Antibody design against a bacterial C-methyltransferase domain-containing protein

The target, a bacterial C-methyltransferase domain-containing protein or one domain of it: MTPKGVTEKSRLTYEYIQYSYNFYKNARQKLRDLYSDLERKGVKRIVFYGASDLAEIAYLSLQETNLELVAVVDDEKMGKKFMRFAVAGPAILGSVAHDVILITSINSTQIILRNIAAMGISPQDVVQIG

The starting antibody Fv, with heavy and light chains each numbered sequentially: VH: QVQLVQSGGGLVQPGGSLRVSCAASGFTFDDVFLDWVRQAPGKGFEWVGRSFSGSGRSTTEYAASVRGRFTISRHTSEDLLYLELNTVKTEDTAVYFCARSDFTRSGYRIVDTGMDIWGQGTMVTVSS VL: DIQMTQSPSSVSASVGDRVIITCRASQGKDLPVAWYQQKPGRAPRLLIYDASKLHSGVPSRFSGRGSGTEFTLTINSLQPEDFATYYCQQNYKYPLTFGGGTKVEIK

In silico complex, binder last:
């Protein structure tokens, strides 16, 4: 690898790190605003739909609040670990007491919303990071 | 033109059965809410029930007053919605409307757009 | 169940008047509420959804507001075509429920 090639690889790595950090910062701010609004409206119990990297950020931000995560559901990752939770199938949404469902998937938002509606759950109990 | 076209209805005796139908024109039923709503003569509205189908799943919801007696169903791939009225009572006399609602994003929230398309109404009269 | 109590049951008004119609929900906070207009022998027409959002094609003289359990529809300058019956509806929780209606009549 030439000196120019090493320099170029280092620049691309730095730019990727900056992009990832800005994504993280922006997500954290949106989640703080969302959680603040939910607390004002008397929400206490939240379910995450999507066991993803975004869900991890959402979990960290949730620890700064009085909101409680009661379940994590995912269509494809049932049985895997997410923090202190075993990821469940979405069917438990009919039995687990919750106030809102937070969509914590980046790439499947429309599919998840349709799945929730098809379970007879009001789409207006659903929130997402905009 | 986007519309809902209704058919069926008419006179039925108490305890009898009747089917009313609702068809899409200019749109498809996938990924929207479809409701049955009734209006007794000279009265306000009563929601009868709702159907939703999307992502290979479907669900129906019913008002307590009709649960167990009425059935909402869809004809797969033909964009037809049915309401089957069974064991009818005189209190079921009304104009029956089908209506469409959708949902959309508003900031953090998902909101129902309200019933933005209504069928023309079908009169059902339950009389001895 | 969420009951929607609508008032007044009727209003006599003249063209150009401001008309205010109120709905109150028996429970809940800041519910999504829709408003419909119905003329005799016709299907209802959507005016407002999510308490304050104007449906496409509805004149701007119609506006909606909601806070807590109380929701209002305002017609700022009543026109001849606005004489009709108006209904509120909550679409948050099953069963979906409607207000009893407000008939707006010419004075």
């Amino acid at each position: 690898m030439t000196p120019k090639g090493v320099t170029e690889k280092s620049r691309l790595t730095y730019e990727y790190i900056q992009y990832s950090y800005n994504f993280y910062k922006n997500a954290r701010q949106k989640l703080r605003d969302l959680y603040s609004d939910l607390e004002r409206k008397g929400v206490k119990r939240i379910v995450f739909y999507g066991a993803s990297d975004l869900a991890e950020i959402a979990y960290l931000s949730l620890q700064e609040t009085n909101l409680e995560l009661v379940a994590v559901v995912d269509d494809e990752k049932m049985g895997k670990k997410f923090m202190r939770f075993a990821v469940a199938g979405p069917a438990i949404l009919g039995s687990v007491a919750h106030d809102v469902i937070l969509i914590t998937s980046i790439n499947s938002t429309q599919i998840i919303l349709r799945n929730i509606a098809a379970m007879g759950i009001s789409p207006q109990d659903v929130v997402q990071i905009g | 033109q986007v519309q809902l076209v209704q058919s069926g209805g008419g006179l039925v005796q108490p305890g009898g059965s009747l089917r009313v139908s609702c068809a899409a024109s200019g749109f498809t039923f996938d990924d929207v809410f479809l409701d049955w709503v009734r209006q007794a003569p000279g009265k306000g509205f009563e929601w009868v029930g709702r159907s939703f189908s999307g992502s290979g799943r479907s669900t129906t919801e019913y008002a307590a007053s009709v649960r167990g007696r009425f059935t909402i169903s869809r004809h797969t791939s033909e964009d037809l919605l049915y309401l089957e009225l069974n064991t009818v009572k005189t209190e079921d006399t009304a104009v029956y409307f089908c209506a469409r609602s959708d949902f959309t994003r508003s900031g953090y929230r998902i909101v129902d757009t309200g019933m933005d398309i209504w069928g023309q109404g079908t009169m059902v009269t339950v009389s001895s | 169940d969420i009951q929607m109590t609508q008032s007044p049951s009727s209003v006599s008004a003249s063209v150009g008047d401001r008309v205010i119609i109120t709905c109150r929900a028996s429970q809940g906070k800041d519910l999504p509420v829709a408003w419909y207009q119905q003329k005799p022998g016709r299907a209802p027409r959507l005016l407002i959804y999510d308490a304050s959002k104007l449906h496409s094609g509805v004149p701007s003289r119609f506006s909606g507001r909601g806070s807590g359990t109380e929701f209002t529809l305002t017609i700022n300058s009543l026109q001849p075509e606005d004489f009709a019956t108006y209904y509120c509806q909550q679409n948050y929780k099953y069963p979906l429920t409607f207000g009893g209606g407000t008939k707006v009549e010419i004075k």

All structures and binding outcomes here come from computation, not from measurement.

Under the first candidate's swaps, heavy Asp31Trp and Ser55His, predicted affinity falls. Asp31, in CDR-H1, forms a salt bridge with target Arg114, while Ser55, in CDR-H2, only grazes that helix. Tryptophan cannot supply the negative charge, which may matter, but the variant has no reliable pose and neither swap is tested alone.

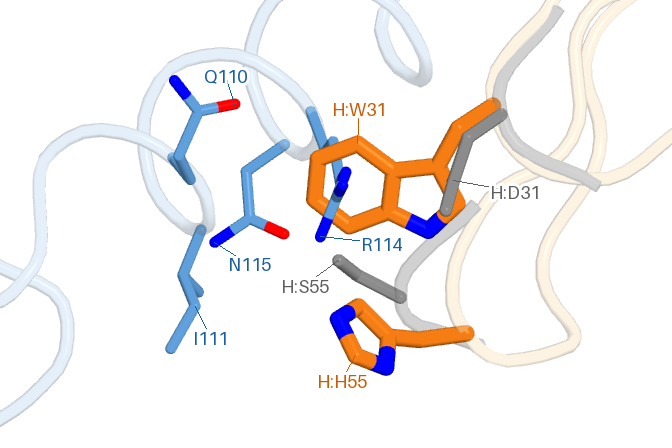
Heavy Asp31Trp and Ser55His, laid onto the earlier pose near target Ile111, Arg114 and Asn115, with old side chains gray, new ones orange and target residues blue. Dashes in these pictures mark polar contacts in a single prediction; only those that persist from model to model count as bonds in the text.

Next, light Pro32Thr with Tyr92Asp seems, in the prediction, to hurt binding. Pro32, in CDR-L1, rests against target Gln124. Tyr92, in CDR-L3, lies against Gln124 and Asp125 and hydrogen-bonds to Asp125 and Ser122. An aspartate here could repel target Asp125, though the new placement is too uncertain to tell.

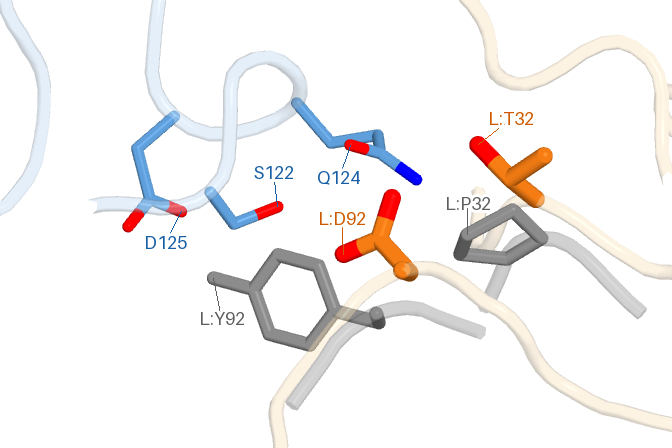
Light Tyr92Asp and Pro32Thr beside target Ser122, Gln124 and Asp125.

The candidate with heavy Phe33Trp and light Tyr92Gln is predicted to bind more weakly than the starting design. Phe33, in CDR-H1, covers target Ala117 and Pro123. Tryptophan may crowd that spot, and glutamine can hydrogen-bond but lacks tyrosine's flat ring. No trustworthy structure emerges to check either idea.

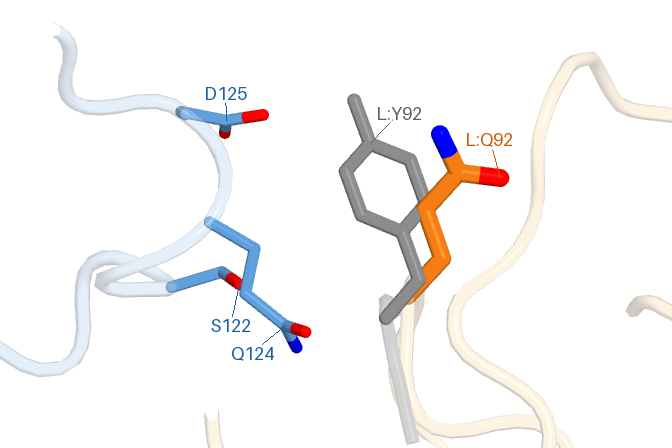
Light Tyr92Gln, laid onto the earlier pose near target Ser122, Gln124 and Asp125.

Introducing heavy Phe52Leu and Thr59Ser is expected to lower binding. In CDR-H2, Phe52 contacts target Ala117 and Ala118, and Thr59 contacts Ala118, Met119 and Gly120. Both swaps trim nonpolar surface, but with the pose unresolved we cannot say what causes the decline.

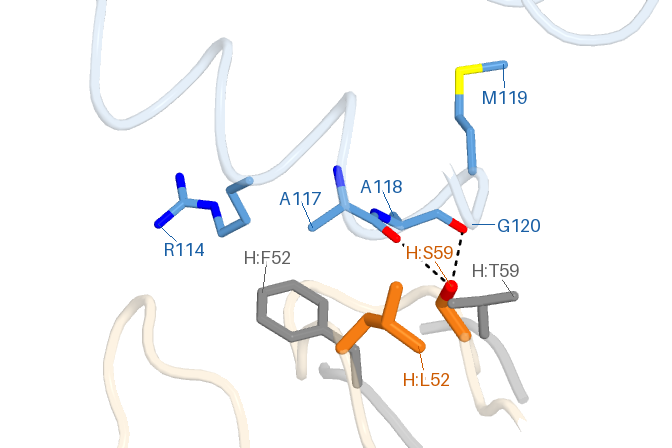
Heavy Phe52Leu and Thr59Ser near target Ala117, Ala118, Met119 and Gly120.

After heavy Phe103Ile, the binder is modelled as holding on more loosely than the starting design. This CDR-H3 ring lies against target Ala117 and Pro123. Isoleucine is hydrophobic too, but shorter and branched, and in this background it yields no dependable pose.

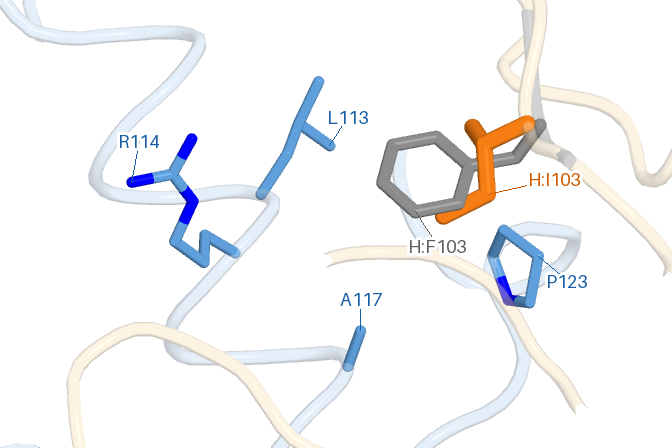
Heavy Phe103Ile near target Leu113, Arg114, Ala117 and Pro123.

With heavy Ile110Phe present, the predicted hold tightens. Both side chains at this CDR-H3 position touch target Leu113, Pro123, Val126 and Gln128, so the larger ring probably fills the same mostly nonpolar patch more completely. Heavy Arg105 also gains a hydrogen bond to the Gln128 backbone, while light Tyr92 trades its Ser122 hydrogen bond for packing. This becomes the best design so far.

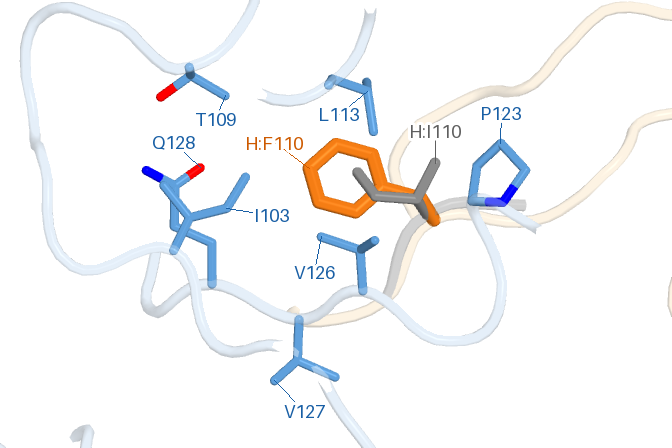
Heavy Ile110Phe among target Leu113, Pro123, Val126 and Gln128.

Under heavy Asp30Ser and light His55Gln, computed affinity rises. Neither position, in CDR-H1 and CDR-L2 respectively, keeps steady contact with the target before or after, so direct contacts do not explain the gain. Elsewhere, heavy Phe110 reaches target Thr109 and light Asp30 gains a backbone hydrogen bond to Gln124, while heavy Phe33 leaves Pro123 and Thr59 leaves Ala118. Both swaps are kept.

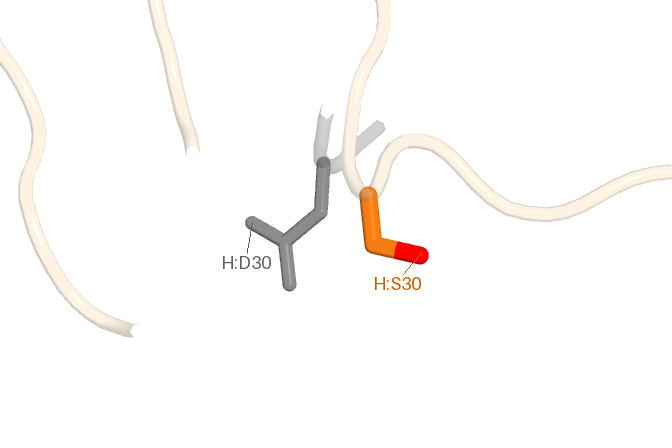
Heavy Asp30Ser, with the old binder laid onto the new pose and no target residue close enough to draw.

Heavy Phe103Ile, now tried on this background, seems to help predicted binding. Phe103 here touches target Leu113, Arg114 and Pro123. Isoleucine keeps Leu113 and Pro123, and heavy Phe110 adds Val127. Perhaps the smaller residue fits better once position 110 carries a ring, although the other retained swaps could matter too. We keep it, and note that one swap can have opposite effects in different backgrounds.

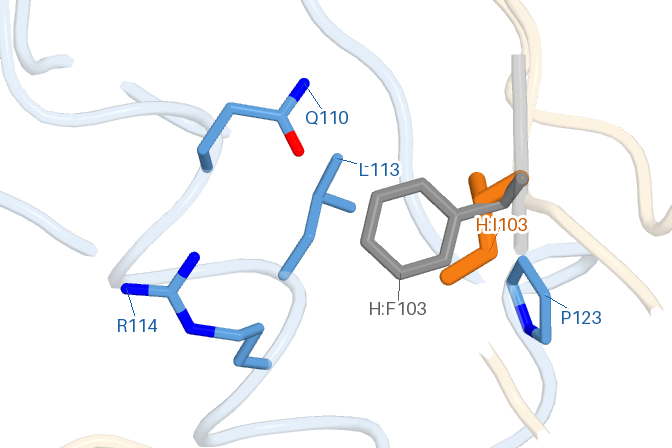
Heavy Phe103Ile near target Gln110, Leu113, Arg114 and Pro123.

Versus the best design so far, the heavy Arg57Tyr and Ile103Leu candidate is predicted to be much the weaker binder. Arg57, in CDR-H2, hardly meets the target, whereas tyrosine contacts Ala118 and hydrogen-bonds to the Arg114 backbone. But Leu103 loses target Leu113, and heavy Phe110 loses Pro123. Poorer central packing may outweigh the new contacts, though the swaps cannot be separated.

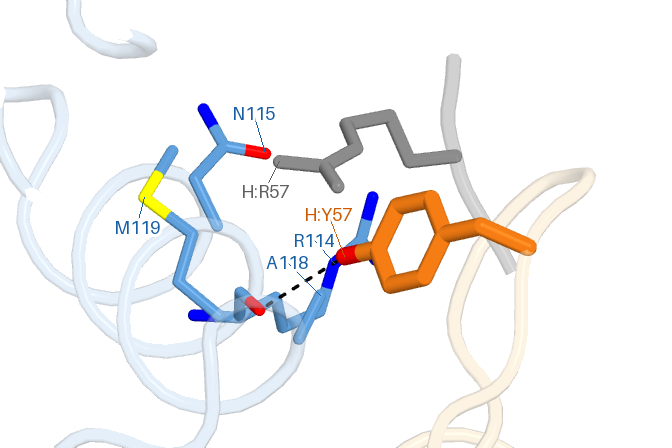
Heavy Arg57Tyr near target Arg114, Asn115, Ala118 and Met119.

Introducing light Asp50Asn and Tyr92Leu lowers predicted binding. Position 50, in CDR-L2, goes from no steady contact to a hydrogen bond with target Gln124. Leu92, however, only brushes Ser122 and Gln124 and cannot hydrogen-bond to Asp125. New heavy-chain hydrogen bonds to the Gln124 backbone apparently do not compensate.

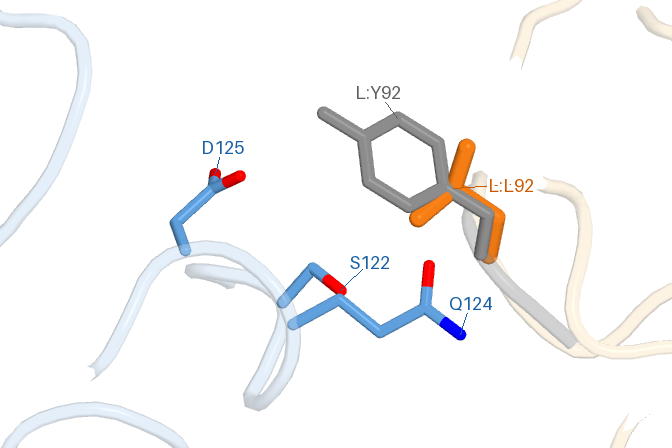
Light Tyr92Leu beside target Ser122, Gln124 and Asp125.

After light Tyr92Phe alone, the modelled grip is far looser than that of the best design so far. Only a hydroxyl is removed, yet the hydrogen bond to target Asp125 and the packing against Gln124 and Asp125 disappear, leaving a faint touch on Ser122. The hydroxyl probably anchors the ring against this loop.

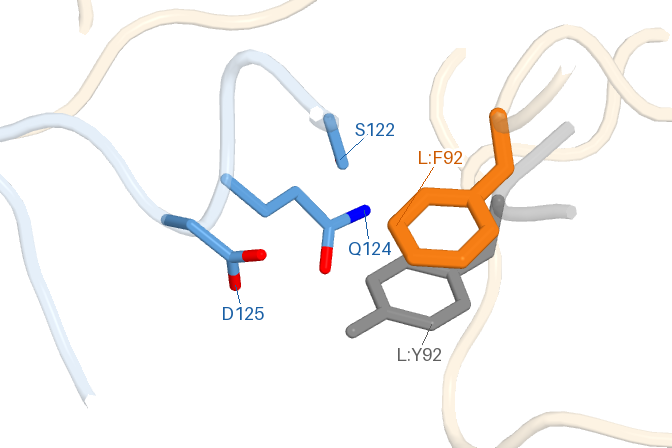
Light Tyr92Phe beside target Ser122, Gln124 and Asp125.

With heavy Phe110Ile, the hold is expected to loosen greatly. By now the ring contacts target Ile103, Thr109, Leu113, Pro123, Val126, Val127 and Gln128. Returning to isoleucine leaves no convincing pose, which again suggests that this patch rewards the larger side chain.

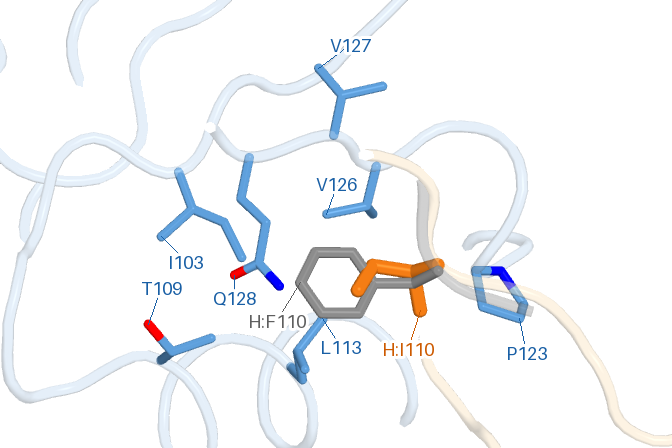
Heavy Phe110Ile among target Ile103, Thr109, Leu113, Pro123, Val126, Val127 and Gln128.

Under heavy Arg109Leu, predicted affinity drops sharply. This CDR-H3 arginine sits near target Lys41, so the swap removes an apparent repulsion, yet the variant cannot be placed reliably. The contacts do not explain this. Arginine may support the loop's shape, or leucine may suit this spot poorly.

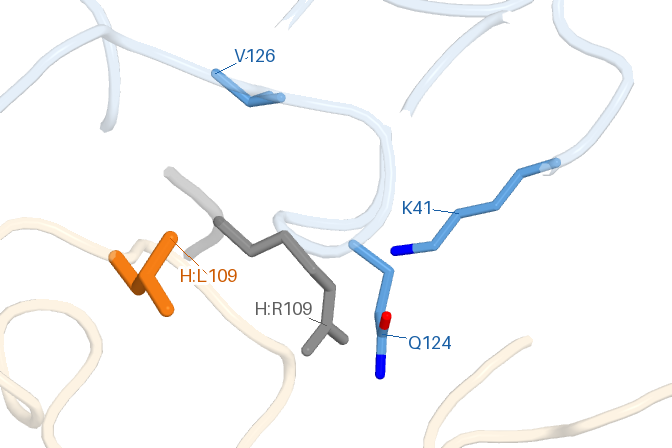
Heavy Arg109Leu, laid onto the earlier pose near target Lys41, Gln124 and Val126.

Heavy Phe52Gln with light Tyr92Ile looks very harmful to computed binding. Polar Gln52 only skims the target alanines, Ala117 and Ala118, that the ring covered. Ile92 keeps Gln124 but loses Ser122 and Asp125. Either loss could contribute, and a new hydrogen bond from heavy Ser55 to target Asn115 does not rescue the candidate.

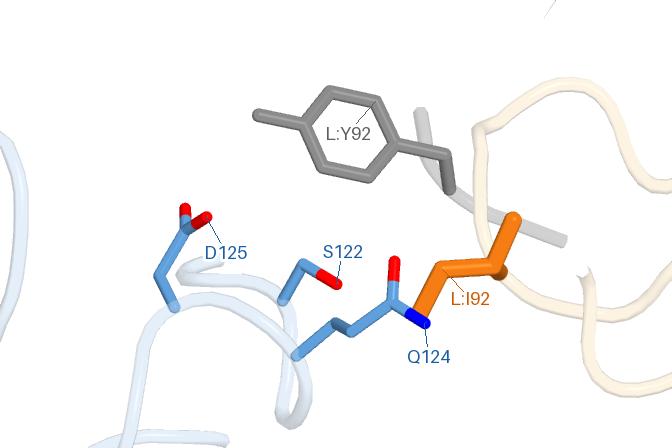
Light Tyr92Ile beside target Ser122, Gln124 and Asp125.

Versus the best design so far, the heavy Leu34Met and Phe52Val candidate is predicted to be the stronger binder. Position 34, in CDR-H1, has no steady target contact either way. Val52 still packs against target Ala117 and Ala118, and heavy Thr59 regains Ala118. A compact nonpolar side chain evidently suffices here, but the earlier leucine candidate fared worse, and Met34 may share the credit. Both swaps go forward.

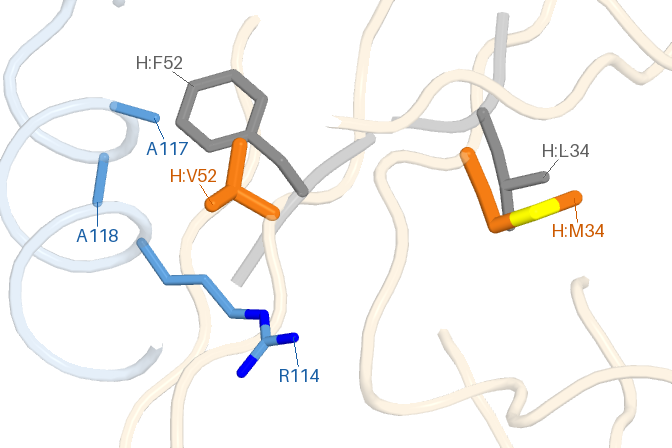
Heavy Phe52Val and Leu34Met, with target Arg114, Ala117 and Ala118.

Introducing light Tyr92Phe and Tyr94Lys is expected to lower binding a great deal. Phe92 contacts target Ser122 but again loses Gln124 and Asp125. Also in CDR-L3, Tyr94 rests on target Gly120, whereas lysine merely grazes Ala117. Since Tyr92Phe was costly alone, the lysine's share is unclear.

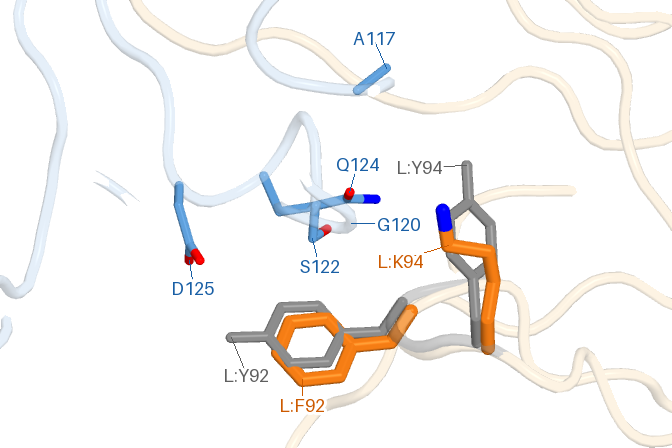
Light Tyr92Phe and Tyr94Lys near target Ala117, Gly120, Ser122, Gln124 and Asp125.

After light Asp30Glu, the binder is predicted to hold on about as tightly as the best design so far. This CDR-L1 residue keeps its charge, but its backbone hydrogen bond to target Gln124 fades to a marginal contact. That bond seems dispensable, and the swap is not carried forward.

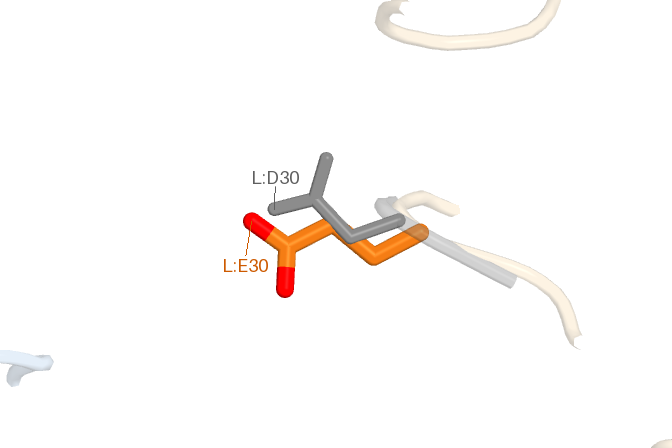
Light Asp30Glu, with no target residue close enough to draw.

The best design overall carries heavy Asp30Ser, Leu34Met, Phe52Val, Phe103Ile and Ile110Phe, and light His55Gln. It has a confidently modelled interface and is predicted to bind far better than the start.

Its sequence: VH: QVQLVQSGGGLVQPGGSLRVSCAASGFTFSDVFMDWVRQAPGKGFEWVGRSVSGSGRSTTEYAASVRGRFTISRHTSEDLLYLELNTVKTEDTAVYFCARSDITRSGYRFVDTGMDIWGQGTMVTVSS VL: DIQMTQSPSSVSASVGDRVIITCRASQGKDLPVAWYQQKPGRAPRLLIYDASKLQSGVPSRFSGRGSGTEFTLTINSLQPEDFATYYCQQNYKYPLTFGGGTKVEIK

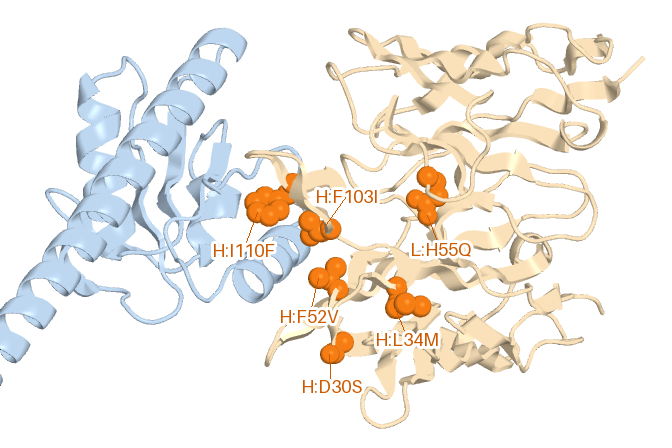
The whole final complex, with the target pale blue, the binder pale orange and side chains that differ from the start as orange spheres.

For this target, the predictions most clearly favor phenylalanine at heavy 110, filling the patch around target Leu113, Pro123 and Val126, and tyrosine at light 92, whose hydroxyl appears to engage target Asp125. Isoleucine is favored at heavy 103, but only in the later background containing Phe110. Nonpolar valine at heavy 52, tested together with Met34, suits target Ala117 and Ala118.

Around this core, heavy Asp31 pairs its negative charge with target Arg114, heavy Arg105 and Tyr108 hydrogen-bond to Gln128, and light Tyr94 covers Gly120, though none is tested alone. The predictions argue against replacing light Tyr92, even with phenylalanine, against shrinking heavy Phe110 to isoleucine, and against trading heavy Arg109 for leucine to relieve an apparent charge clash. They also caution against adding peripheral hydrogen bonds at the expense of the central contacts.